# Nanobody design review: polymerase nucleotidyl transferase domain-containing protein from Desulfarculus sp.

Target sequence: MSPQAVNSARAAQELAHRIAPVLRRFGVVRAGLFGSVARGEAGPASDVDLLVEYQPGRRLRLRDLVALHDEVERVAGRKAQVIEYRLLRERIRERVLAEQVPVL

Starting nanobody, numbered sequentially along the chain: EVQLVESGGGLVQTGGSLRLSCTASGSISSLIAMGWYRQVPGTQYELVAGILRNGSITYEDSVKGRFTISRDNAKNTLYLQMNSLKPEDTGMYYCAGYFSKYLGDSWGQGTQVTVSS

All structures and binding outcomes here were computed, and none was measured.

## CDR2 and the helix around target Val66

L52F left the binder's predicted hold on the target far looser than that of the reference, the best design so far and initially the starting sequence. Leu52 in the binder's CDR2 had rested against Leu65, Val66 and His69 on a target helix. With phenylalanine, no reliable complex emerged, perhaps because a rigid ring fitted that surface poorly.

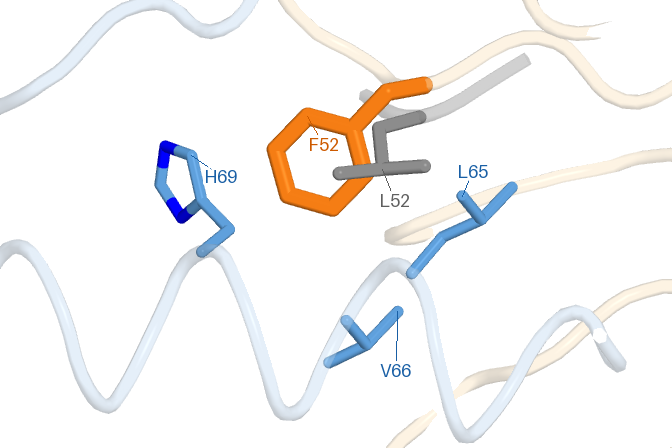
L52F beside target Leu65, Val66 and His69, with the old side chain gray, the new one orange and target residues blue. Throughout, dashed lines are the polar contacts of just the one model drawn; the text goes by what most predictions agree on, which may be fewer bonds.

L52W sent predicted binding far below the reference. The still larger tryptophan also gave no trustworthy pose, suggesting that shape mattered here more than added hydrophobic surface.

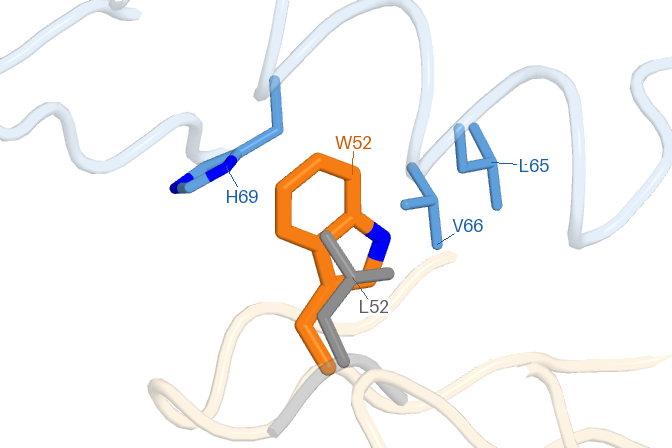
L52W with target Leu65, Val66 and His69.

The modeled complex suggested that S56L loosened binding. Binder Ser56 had hydrogen-bonded to the backbone of Val82 on a target strand, whereas leucine only packed against that residue. A purely nonpolar side chain may have been a poor match for the strand's exposed backbone.

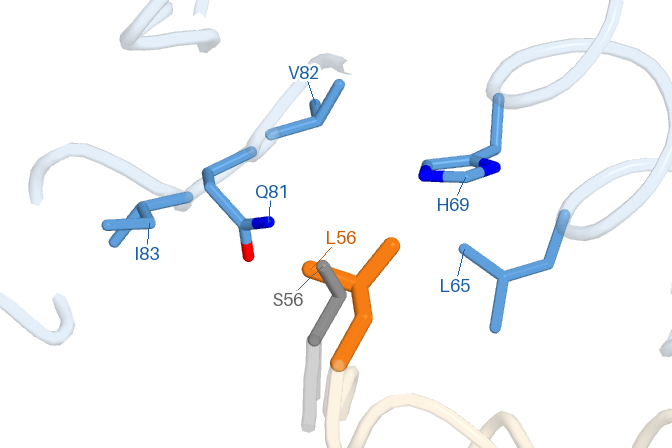
S56L near target Gln81, Val82 and Ile83.

For the variant combining L52G and Y98S, predicted affinity declined. Binder Gly52 only grazed target Leu65. In CDR3, Tyr98 had covered target Leu62, Arg63 and Val66, but serine reached only Leu62. Binder Thr58 also shifted from target Leu60's neighbor on the interface, Leu65, to Leu60 itself, and Asn54 settled against target His69. Both mutations stripped packing from the helix, so neither could be blamed alone.

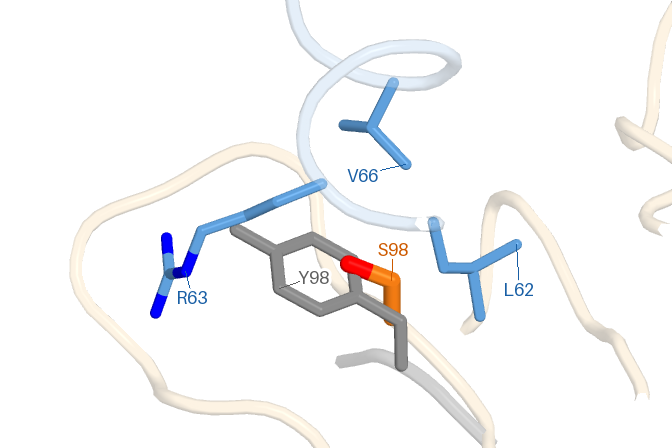
Y98S with target Leu62, Arg63 and Val66.

## Charged residues and the target strand

Next to the reference, the L103D variant was predicted to bind better, and it became the new reference. Leu103 in the binder's CDR3 had made no lasting contact, while aspartate formed a salt bridge with target Arg63. That charge pairing probably outweighed the loss of packing between binder Ala33 and target Leu62.

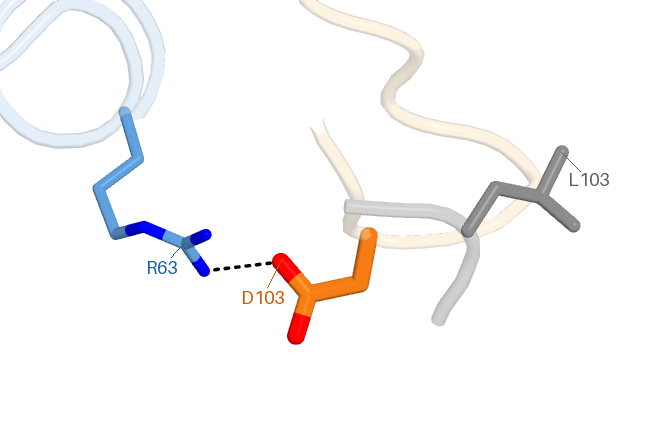
L103D and target Arg63.

T58K left the predicted hold about as it was and was not kept. Binder Thr58 had packed on target Leu65 and hydrogen-bonded to Glu84. Lysine kept the Leu65 contact and reached target Tyr54, but gave up the hydrogen bond and brought its positive charge close to target Arg86. The gains and costs may have canceled.

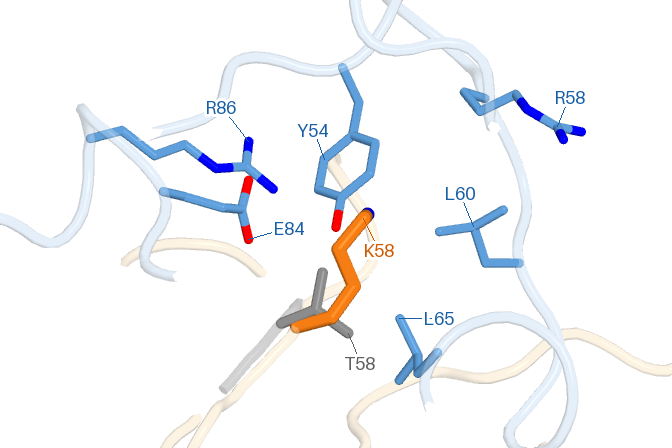
T58K among target Tyr54, Leu65, Glu84 and Arg86.

With S56Q, predicted binding went up, and the mutation was carried forward. Like leucine before it, glutamine traded the hydrogen bond to the target Val82 backbone for packing on that residue. Binder Asn54 also lost its bond to the target Ala80 backbone. These contacts did not explain the gain, though the contrast with leucine hinted that a polar tip suited this position.

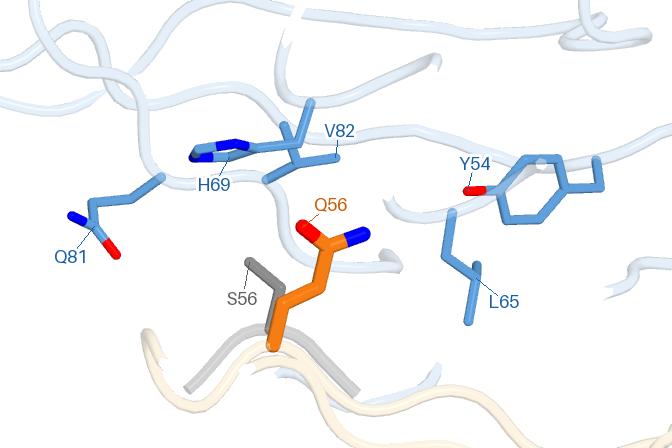
S56Q near target His69, Gln81 and Val82.

Modeling suggested that G50D greatly loosened binding. Gly50 in the binder's CDR2 had lain in light contact with target Leu62 and Leu65, and the variant could not be placed with confidence. Aspartate probably forced both bulk and an unpaired charge into a tight, nonpolar spot.

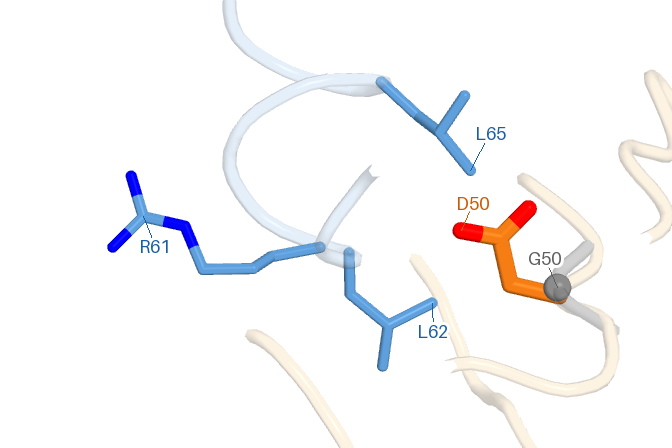
G50D laid onto the earlier design's pose, with target Arg61, Leu62 and Leu65.

For the S100K variant, predicted affinity improved, making it the reference. Ser100 in the binder's CDR3 had no consistent partner, but the longer, positive lysine formed a salt bridge with target Asp70. As with L103D, a previously idle position now complemented a charge on the helix.

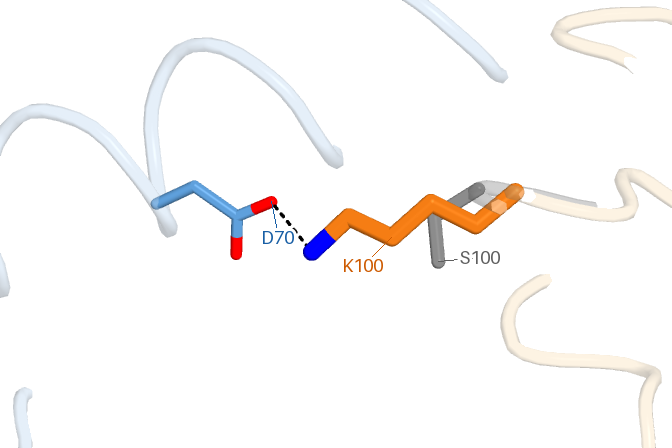
S100K and target Asp70.

## CDR3 near target Arg63 and CDR2 near target His69

Next to the reference, the variant with T58V and D103Y was predicted to bind far worse. Binder Val58 retained target Leu65 but lost threonine's packing on Leu60 and hydrogen bond to Glu84. Binder Asp103 had held target Arg63 through a backbone hydrogen bond in this reference, whereas tyrosine made no steady contact. The salt bridge from binder Lys100 to target Asp70 vanished too. Since T58K had shed the Glu84 bond without penalty, disruption of CDR3 was a plausible cause, but neither mutation was tested alone.

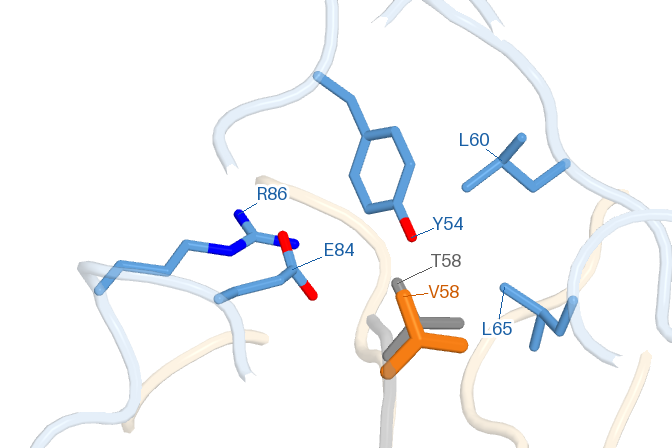
T58V with target Leu60, Leu65 and Glu84.

G104T left the predicted hold essentially unchanged and was not adopted. Gly104 in the binder's CDR3 had only brushed target Arg63, and threonine found no lasting partner, so little seemed to be at stake.

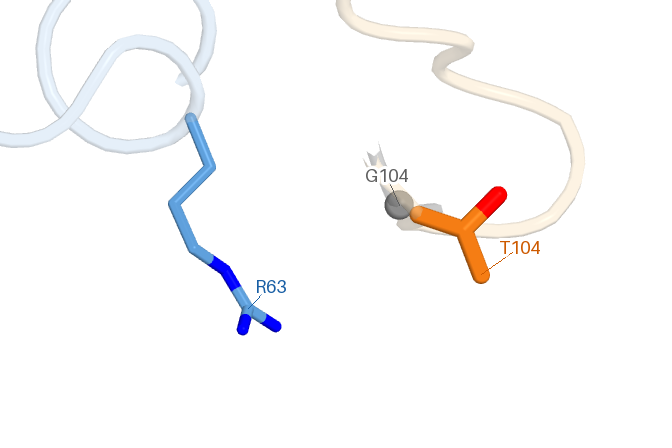
G104T near target Arg63.

L52Y brought predicted binding down. Tyrosine still lay against target Leu65, Val66 and His69, but binder Ala33 lost the packing on target Leu62 that it had in this reference, and binder Thr58 came away from Leu65. The ring may have fitted only by displacing neighboring contacts. The drop was milder than with phenylalanine or tryptophan, although those were tested on the starting design.

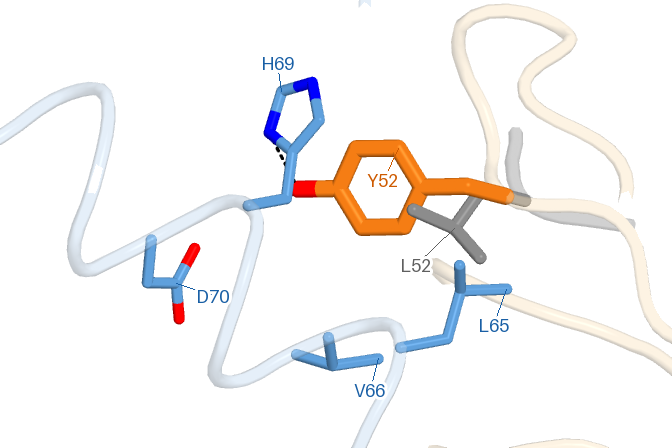
L52Y against target Leu65, Val66 and His69.

The modeled complex suggested that N54T did not appreciably change binding, and the reference stood. Asn54 in the binder's CDR2 was by then hydrogen-bonded to target His69, and threonine packed against the same residue instead. That particular hydrogen bond appeared replaceable.

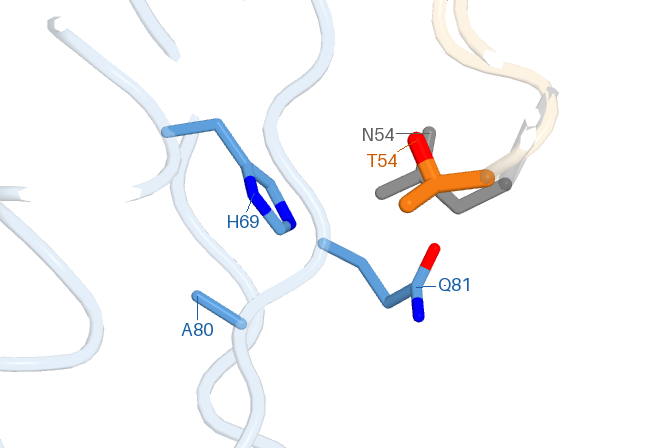
N54T with target His69, Ala80 and Gln81.

For the G104H variant, predicted affinity held steady, and the mutation was not retained. Histidine replaced glycine's glancing contact with target Arg63 with nothing stable. Neighboring binder Asp103 lost its backbone hydrogen bond to Arg63 at no evident cost.

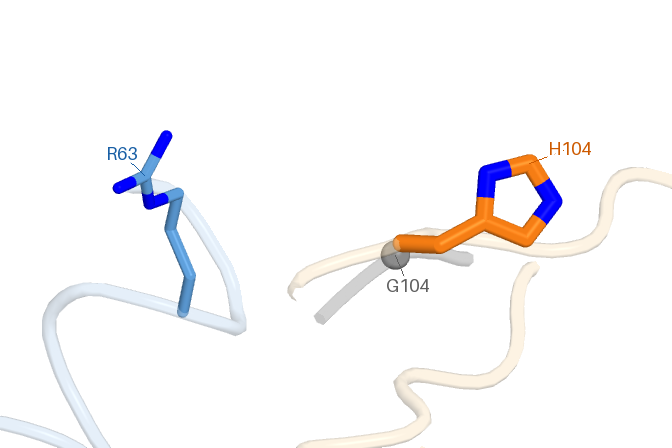
G104H near target Arg63.

## CDR1 and the contacts around target Leu62 and Leu87

Next to the reference, the variant with M34Y and N54L was predicted to bind worse. At position 34 in the binder's CDR1, methionine and tyrosine alike only skimmed target Leu62. Binder Leu54 gave up the hydrogen bond to target His69 and made only faint contact with His69 and Gln81. Unlike threonine, it offered no real packing in exchange, but the bulkier Tyr34 might equally have disturbed the nanobody itself.

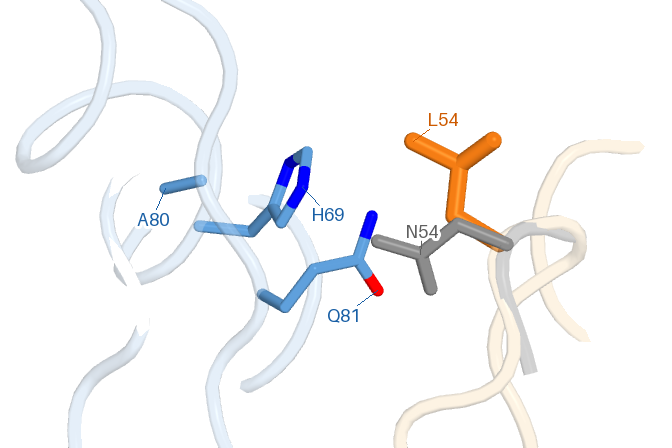
N54L with target His69, Ala80 and Gln81.

L52I together with I57W left the predicted hold looser. Binder Ile52 kept target Leu65 and His69 but missed Val66. In CDR2, Ile57 had packed on target Leu87, whereas tryptophan only grazed Leu87 and Glu84. Binder Asn54 gained packing on target His69 and Thr58 a hydrogen bond to target Arg86, while binder Asp61 lost its bond to the target Gly57 backbone. Poorer nonpolar fit at either mutated site could have caused the decline.

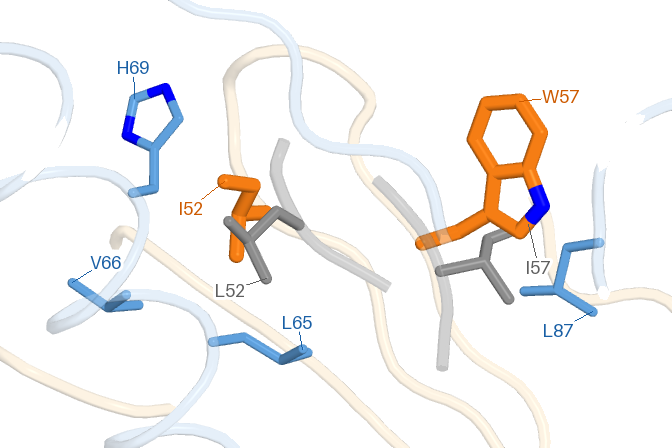
L52I and I57W with target Leu65, Val66, His69 and Leu87.

With I32N and I57F, predicted binding went up, and both mutations entered the reference. Asn32 in the binder's CDR1 packed on target Val66 as isoleucine had, and binder Phe57 likewise stayed on target Leu87. Binder framework residues Asp61 and Lys64 lost hydrogen bonds to the backbones of target Gly57 and Arg86, respectively. Phenylalanine may have covered Leu87 more fully, but the contacts neither explained the gain nor showed which mutation supplied it.

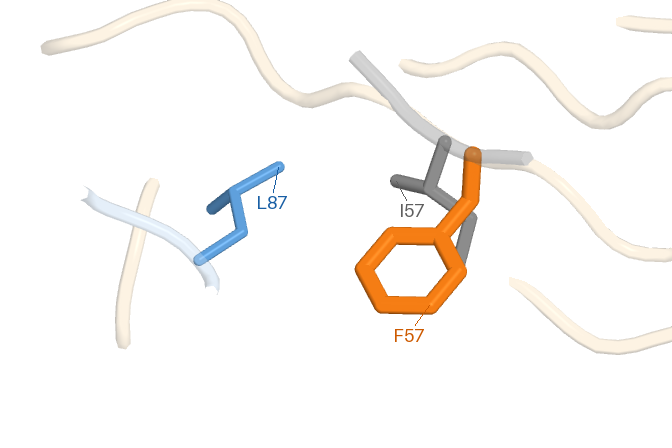
I57F and target Leu87.

Modeling suggested that G35V with D105E greatly loosened binding. Gly35 in the binder's CDR1 had lightly touched target Leu62, while Asp105 in CDR3 had no steady contact. The variant yielded no dependable pose. Valine crowding Leu62 seemed likelier to be the cause than a conservative exchange of acids, but the two were not separated.

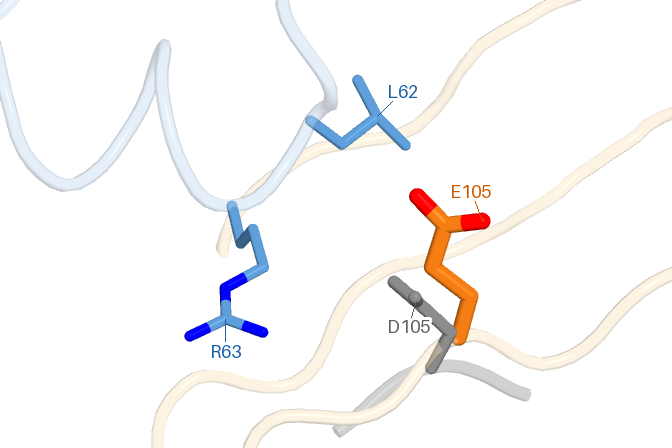
D105E with target Leu62 and Arg63.

## The resulting complex

The best design carried I32N, S56Q, I57F, S100K and L103D. It was predicted to bind far better than the starting nanobody, with a confidently modeled interface.

Final sequence: EVQLVESGGGLVQTGGSLRLSCTASGSISSLNAMGWYRQVPGTQYELVAGILRNGQFTYEDSVKGRFTISRDNAKNTLYLQMNSLKPEDTGMYYCAGYFKKYDGDSWGQGTQVTVSS

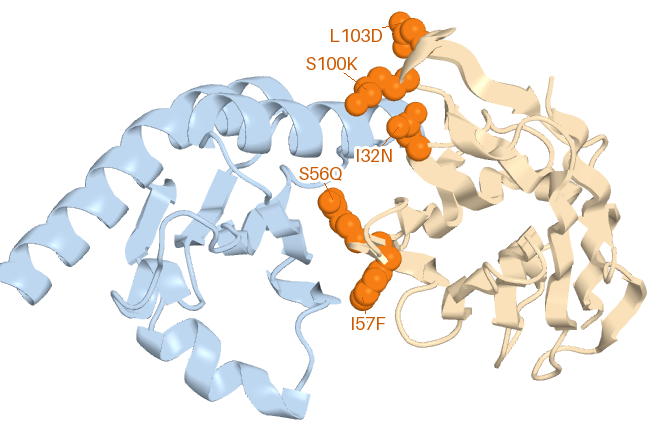
The whole final complex, with the target pale blue, the binder pale orange and side chains that differ from the start as orange spheres.

## What the target wants from a binder

The predictions favored close packing on the target's nonpolar Leu62, Leu65 and Val66. Binder Leu52 and Tyr98 covered this patch, supported by Asn32, Ala33 and framework Tyr37 and Leu47. Leucine remained the preferred residue at position 52. Around the patch, the models favored complementary charges in CDR3: an acid at binder position 103 for target Arg63 and a base at 100 for target Asp70. These were the clearest gains from single mutations.

Along the target strand, binder position 56 favored glutamine over serine and leucine. Target Leu87 was covered by binder Phe57, Tyr59 and Lys64, while target Arg86 paired with binder Asp61 and hydrogen-bonded to Thr58 and the Tyr59 backbone. Binder position 54 accepted asparagine or threonine, 58 accepted threonine or lysine, and 104 tolerated both substitutions tried.

The predictions argued against aromatic rings at binder position 52, leucine at 56 and aspartate in place of Gly50. On the less certain evidence of paired mutations, they also favored leaving Gly35 small, keeping Tyr98 large and preserving the acid at 103.